The target was a four helix bundle protein from Bacteroidota.

Target sequence: MYTYPFEKLDVWQLARKFRKDIYDLVNLFPREELFGLTSQIKRSASSIGDNISEGSARLTNKDRAHFYVIAYSSAIETINHLIGALDLRYITEEQYLRLRQKLEELTNKINALHKAQFKTI

Starting minibinder sequence: MSDEEIERKFERTLRLAKRYANTPEARRLVSQAEIGLRIAQETDDDDAFEKAVSLLIEALNHVIREGR

A model of the two together, with the target as the first chain:
Amino acid sequence: MYTYPFEKLDVWQLARKFRKDIYDLVNLFPREELFGLTSQIKRSASSIGDNISEGSARLTNKDRAHFYVIAYSSAIETINHLIGALDLRYITEEQYLRLRQKLEELTNKINALHKAQFKTI
Amino acid sequence: MSDEEIERKFERTLRLAKRYANTPEARRLVSQAEIGLRIAQETDDDDAFEKAVSLLIEALNHVIREGR
Repeated sequence: MYTYPFEKLDVWQLARKFRKDIYDLVNLFPREELFGLTSQIKRSASSIGDNISEGSARLTNKDRAHFYVIAYSSAIETINHLIGALDLRYITEEQYLRLRQKLEELTNKINALHKAQFKTI
Repeated sequence: MSDEEIERKFERTLRLAKRYANTPEARRLVSQAEIGLRIAQETDDDDAFEKAVSLLIEALNHVIREGR
């Protein structure tokens, strides 16, 4: 077995770790955000990995592309929520920049996965 | 995930991309992706859809890397 969708496994593992980083981060948020910003950022961060795994299981490029666009959308939503947390001073600029850098690494790998399915074209 | 849920996510994705696109290149890519997705939806053309999705992914990548 010398051919794996190894990049898919790597990108999903990065998404899993990023989700944990977000779950750790929201412990800093006030409890009044539990059903507000806390819930929203946990959902958008989790959606990245969920849509990567859903896309990787699809048989056609069209179906896979649907889920990869949604994973990208969830990344932008997470940035929006991180900016909101920064504006409300729930997190520091250093925490924001560190998590944004991890998200950019993750989205680069999602983009590479998407392009790989069209390389034979 | 239903077709309606997917469409709502695409619409939200375009809205966010427009909100954060702050260079002429990023705005051009977002506009091209929006037009392409609407044509693909109206014509139910799988090839047009795949091309439009690729444009949207490229636009989102620019938006994320440009920041603020």

All structures were predicted, and each effect came from comparing the modelled interfaces rather than from measurement.

Trial 1 placed K9Y in the binder's first helix, and the predicted effect was neutral. Neither Lys9 nor Tyr9 gave a reliable placement on the target, so there were no contacts to compare. The starting design remained the incumbent.

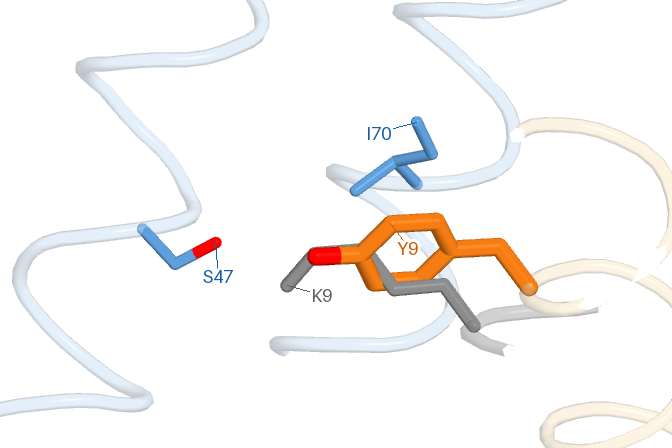
K9Y is shown with target Ser47 and Ile70, with the old side chain in gray, the new one in orange and target residues in blue. Each close-up shows one of several predicted models, with close polar atoms joined by dashes; the description keeps to bonds found in a majority of the models.

Trial 2 made K9T, with a positive predicted effect. The binder now adopted a well-defined pose, with Thr9 resting against target His66 and Ile70. A short side chain probably fitted where lysine and tyrosine were too large to let the helices meet. This design became the incumbent.

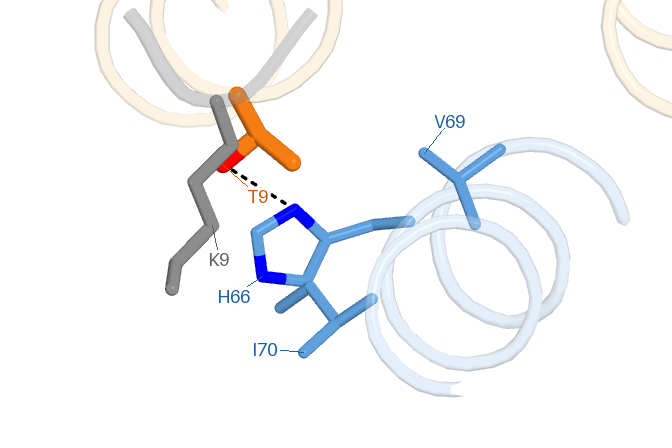
K9T is shown with target His66, Val69 and Ile70, with the old binder laid onto the new pose.

In trial 3, E50D in the third helix was predicted to be neutral. Glu50 had touched target Asn61 and Phe118 and hydrogen-bonded to the former, whereas the shorter Asp50 reached only Phe118. Binder Ile64 gained contact with target Tyr72, but the edit was not kept.

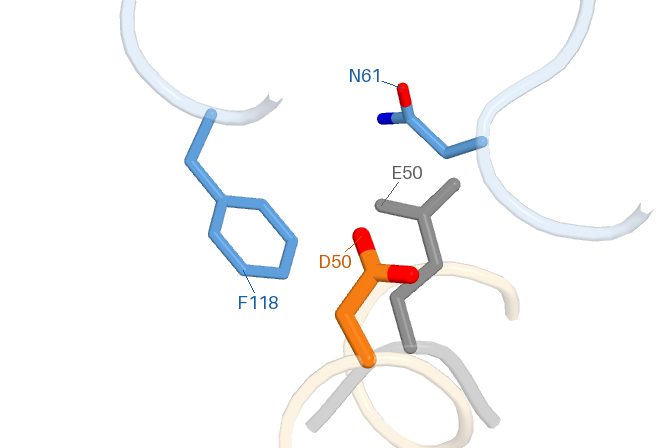
E50D is shown with target Asn61 and Phe118.

The predicted effect of I64T, in trial 4, was negative. Late in the third helix, Ile64 had nestled among target Ile76, Ile79, Glu104 and Thr107, with a backbone hydrogen bond to target Arg100. With Thr64 the pose became uncertain, suggesting that this partly hydrophobic patch needed a larger, nonpolar side chain.

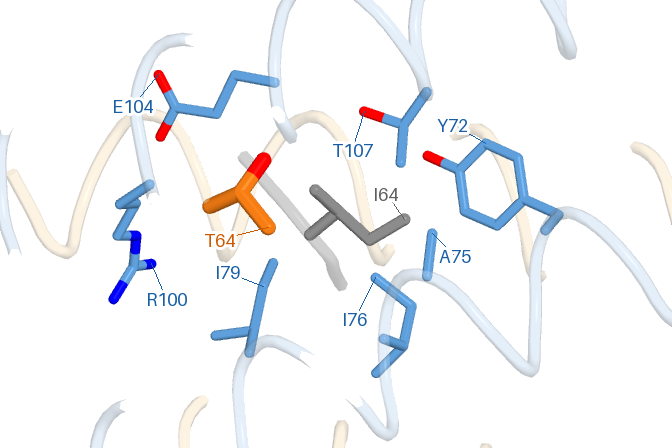
I64T is shown with target residues including Ile76, Ile79, Glu104 and Thr107.

Trial 5 tested T13V in the first helix, with no appreciable predicted effect. Thr13 had touched target Val69 and hydrogen-bonded to target Ser73, while the similarly shaped Val13 lay against both without that bond. Binder Ile64 also reached target Tyr72. Added packing may have offset the lost bond, and the incumbent stayed.

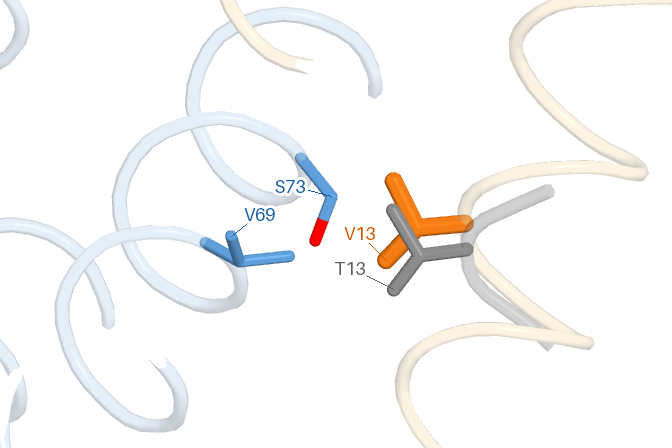
T13V is shown with target Val69 and Ser73.

Trial 6 combined T13V/N61M/H62A, and the predicted effect was positive. Val13 again traded its hydrogen bond for packing. In the third helix, binder Asn61 had only grazed the target, whereas Met61 settled against target Tyr72, Asn108 and Asn111. Neither His62 nor Ala62 of the binder made a lasting contact. Elsewhere, binder Leu16 reached target Glu77 and binder Asp46 formed a salt bridge with target Lys62, while binder Ser54 lost its hydrogen bond to target His114. The long, nonpolar methionine plausibly contributed, but its share was not isolated. All three edits were carried forward.

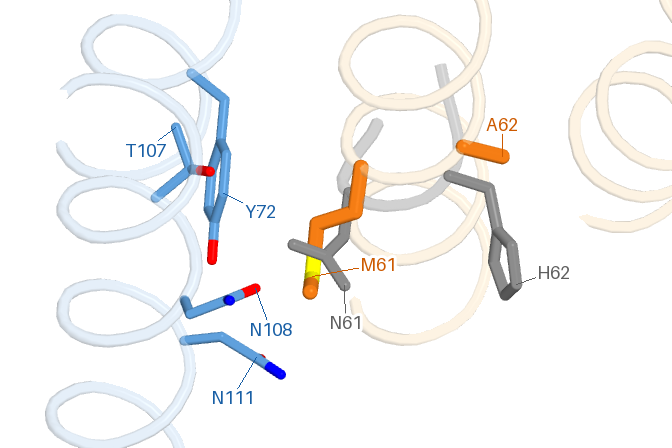
N61M/H62A is shown with target Tyr72, Thr107, Asn108 and Asn111.

For E66Q, in trial 7, the predicted effect was positive, and the edit joined the incumbent. It removed a negative charge near the end of the third helix. Both Glu66 and Gln66 merely brushed target Arg100, so the contacts did not explain the gain.

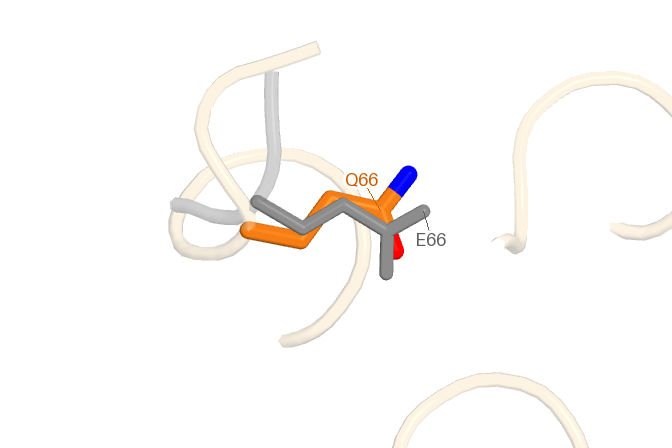
E66Q is shown with no target residue near enough to be drawn.

Trial 8 introduced L16F in the first helix, with a strongly negative predicted effect. Like Leu16, Phe16 met target Ser73, Ile76 and Glu77, and binder Val53 gained contact with target His114. No lost contact accounted for the decline, although the rigid ring may have fitted less well between the helices.

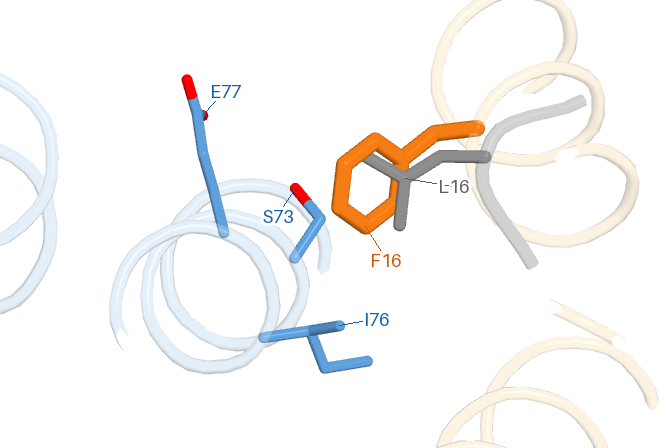
L16F is shown with target Ser73, Ile76 and Glu77.

M61T followed in trial 9, and its predicted effect was strongly negative. The incumbent's Met61 had stretched across target Tyr72, Thr107 and Asn108, while Thr61 offered only a hydrogen bond to Tyr72. Binder Ile57 picked up target Asn111, and binder Glu50 lost target Asn61. A short polar side chain apparently could not replace methionine's broad coverage.

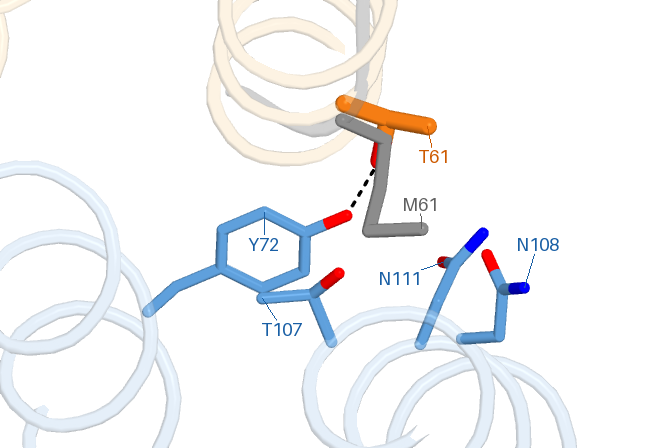
M61T is shown with target Tyr72, Thr107, Asn108 and Asn111.

Trial 10 made M1Y at the binder's N-terminus, and the predicted effect was negative. Met1 had lain against target Asp63, His66 and Phe67. Tyr1 kept the two aromatic partners but lost Asp63, and binder Thr9 lost a hydrogen bond to His66. Flexible methionine may have followed this surface more closely.

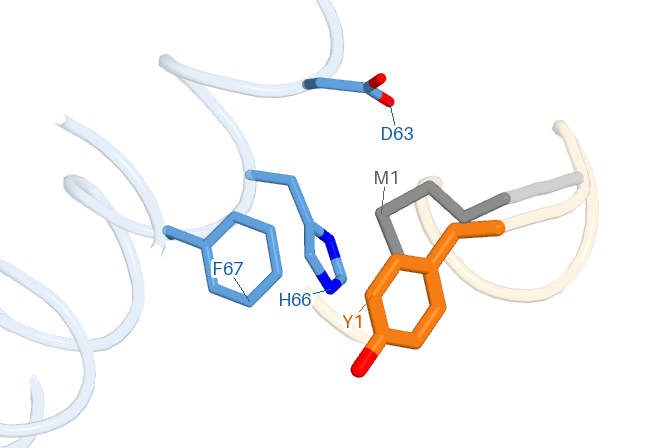
M1Y is shown with target Asp63, His66 and Phe67.

In trial 11, T9H had a large negative predicted effect. Thr9 had hydrogen-bonded to target His66 and fitted against both it and Ile70, but with His9 the binder could no longer be placed reliably. Histidine thus behaved like lysine and tyrosine, consistent with limited room at this position.

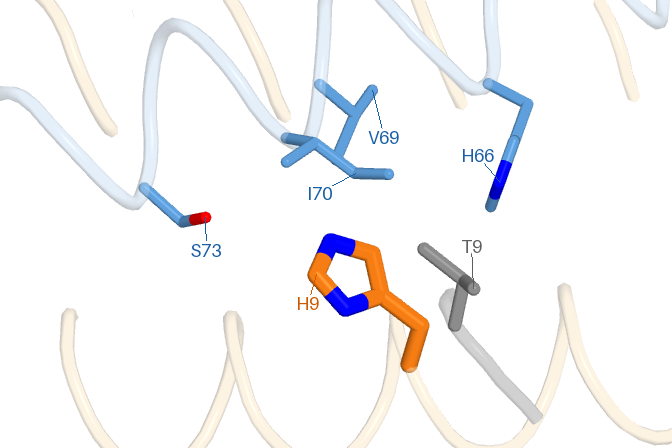
T9H is shown with target His66, Val69, Ile70 and Ser73.

Trial 12, E50V, was neutral in the prediction and was not retained. Val50 kept the glutamate's contacts with target Asn61 and Phe118, suggesting that charge was dispensable here. Gains elsewhere, including binder Val53 against target Val69 and His114, may have balanced losses that included the hydrogen bond from binder Thr9 to target His66.

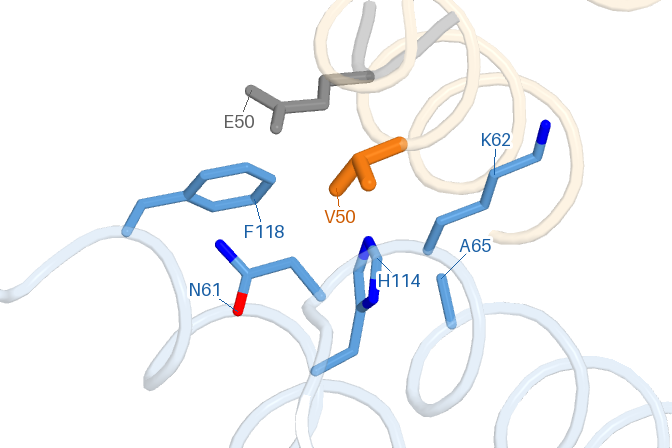
E50V is shown with target Asn61, Lys62, Ala65, His114 and Phe118.

Trial 13 made R68M at the binder's C-terminus, with essentially no predicted effect. Arg68 had only skimmed target Ile83 and Arg100. Met68 found a hydrophobic partner in target Ile79, while binder Glu50 lost touch with target Asn61. The incumbent was unchanged.

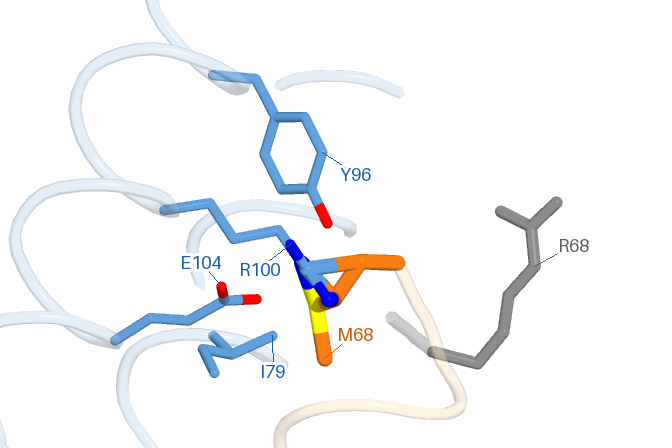
R68M is shown with target Ile79, Tyr96, Arg100 and Glu104.

Trial 14 combined I6E/I64V/R68Y, and the predicted effect was strongly negative. Binder Ile6 had rested on target Lys62 and His66, Ile64 had covered the patch around target Ile76 and Ile79, and Arg68 had been peripheral. The variant had no dependable pose. Replacing both isoleucines may have weakened packing at both ends of the interface, but no single edit could be blamed.

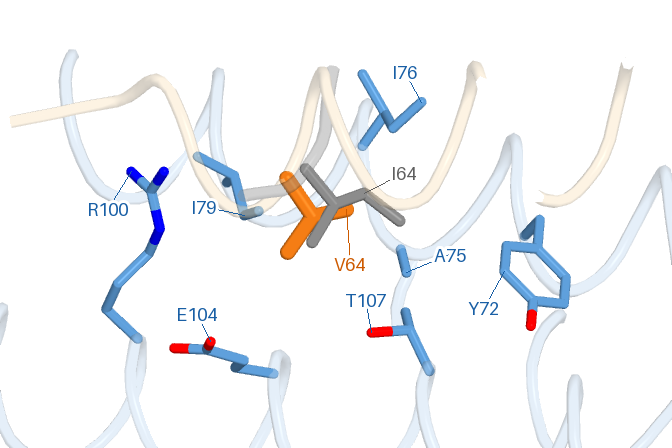
I64V is shown with target residues including Ile76, Ile79, Glu104 and Thr107.

Trial 15 applied E50D to the current incumbent, with a positive predicted effect, and the edit was kept. Glu50 had touched target Asn61 and Phe118, and Asp50 retained only Phe118, which left the gain unexplained. Unlike in trial 3, the glutamate had no hydrogen bond to lose, so shortening it may have cost less in this background.

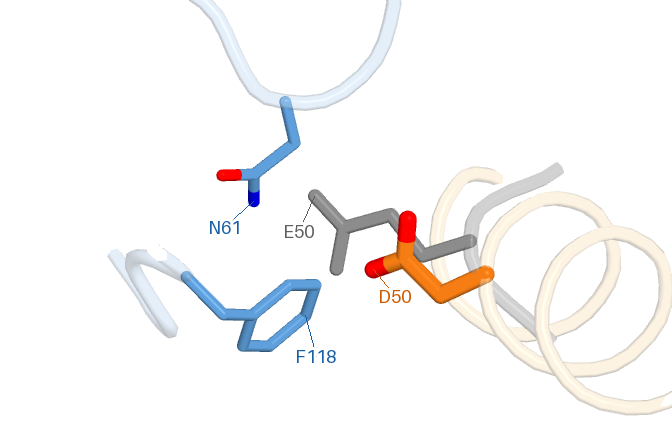
E50D is shown with target Asn61 and Phe118.

Trial 16 applied L16F to the new incumbent, and the predicted effect was strongly negative. Phe16 kept target Ile76 and Glu77 but lost leucine's contact with Ser73. Binder Met61 and Arg65 both disengaged from target Asn108, although binder Ile57 gained target His114. Together with trial 8, this suggested that the ring was too bulky for the site.

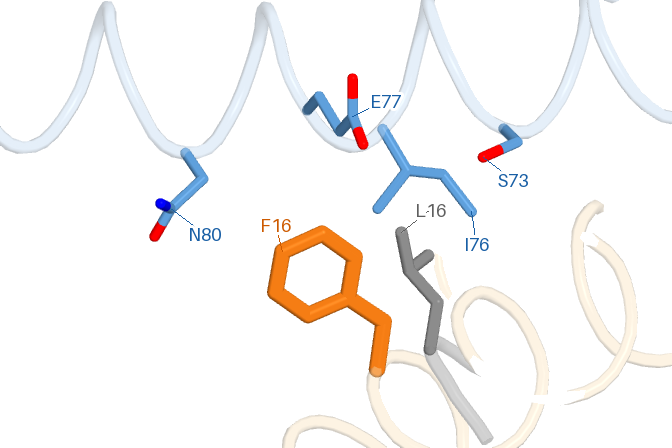
L16F is shown with target Ser73, Ile76, Glu77 and Asn80.

In trial 17, L60I in the third helix had a large negative predicted effect. Both isomers touched target Tyr72 and Ile76. However, binder Met1, Leu16 and Met61 lost target Asp63, Glu77 and Tyr72, respectively, while binder Ile57 gained target His114. Branching closer to the backbone may have shifted how the whole binder sat.

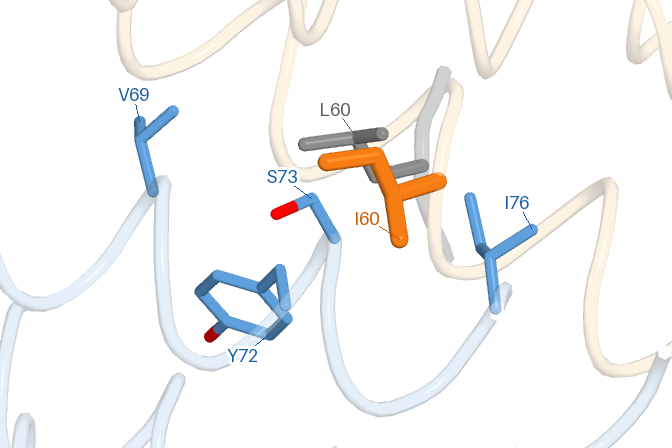
L60I is shown with target Val69, Tyr72, Ser73 and Ile76.

For I6Y in the first helix, trial 18, the predicted effect was strongly negative. Tyr6 kept isoleucine's contacts with target Lys62 and His66 and added hydrogen bonds to the side chain and backbone of target Asp63. Meanwhile, binder Met1 lost Asp63, and binder Phe10 lost target Ala65 and Val69. The new polar bonds apparently did not make up for the neighbouring packing.

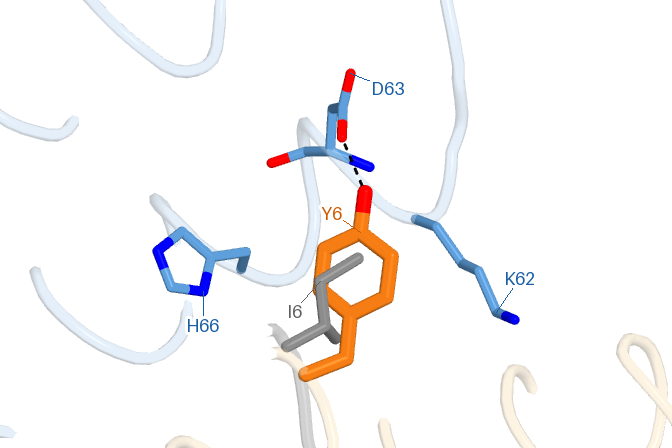
I6Y is shown with target Lys62, Asp63 and His66.

The best design overall came from trial 15 and carried K9T/T13V/E50D/N61M/H62A/E66Q. Relative to the start, the combined predicted effect was strongly positive, and the interface was modelled with confidence.

Final sequence: MSDEEIERTFERVLRLAKRYANTPEARRLVSQAEIGLRIAQETDDDDAFDKAVSLLIEALMAVIRQGR

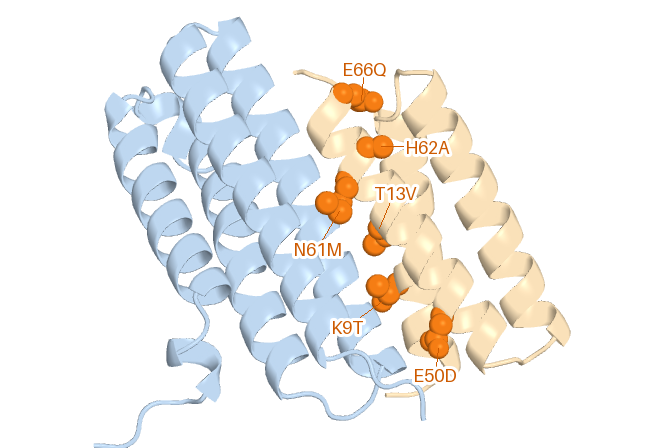
The final complex is shown with the target in pale blue, the binder in pale orange and side chains that differ from the start as orange spheres.

Against this target, the predictions favored a largely nonpolar face formed by the binder's first and third helices. The first needed a compact residue at position 9, against target His66 and Ile70, where only threonine among those tried gave a defined pose. Flexible Met1 and aliphatic Ile6 were preferred near target His66, as was Leu16 near target Ile76, while binder Phe10 and Val13 covered target Val69. On the third helix, the predictions favored Leu60 against target Tyr72 and Ile76, a long nonpolar Met61 across target Tyr72 and Asn108, and hydrophobic Ile64 beside target Ile76 and Ile79. Binder position 50 was more tolerant, with aspartate preferred only in the later background.

Polar contacts bordered this face in the final model, although their contributions were not isolated. Binder Asp3 and Asp46 paired with target Lys62 and binder Arg68 with target Glu104, while binder Tyr20 and Arg65 hydrogen-bonded to target Asn80 and Asn108, respectively. The predictions disfavored aromatic rings at binder positions 1, 6, 9 and 16, threonine at 61 or 64, and isoleucine at 60, even where the replacement kept the same neighbours or added a hydrogen bond.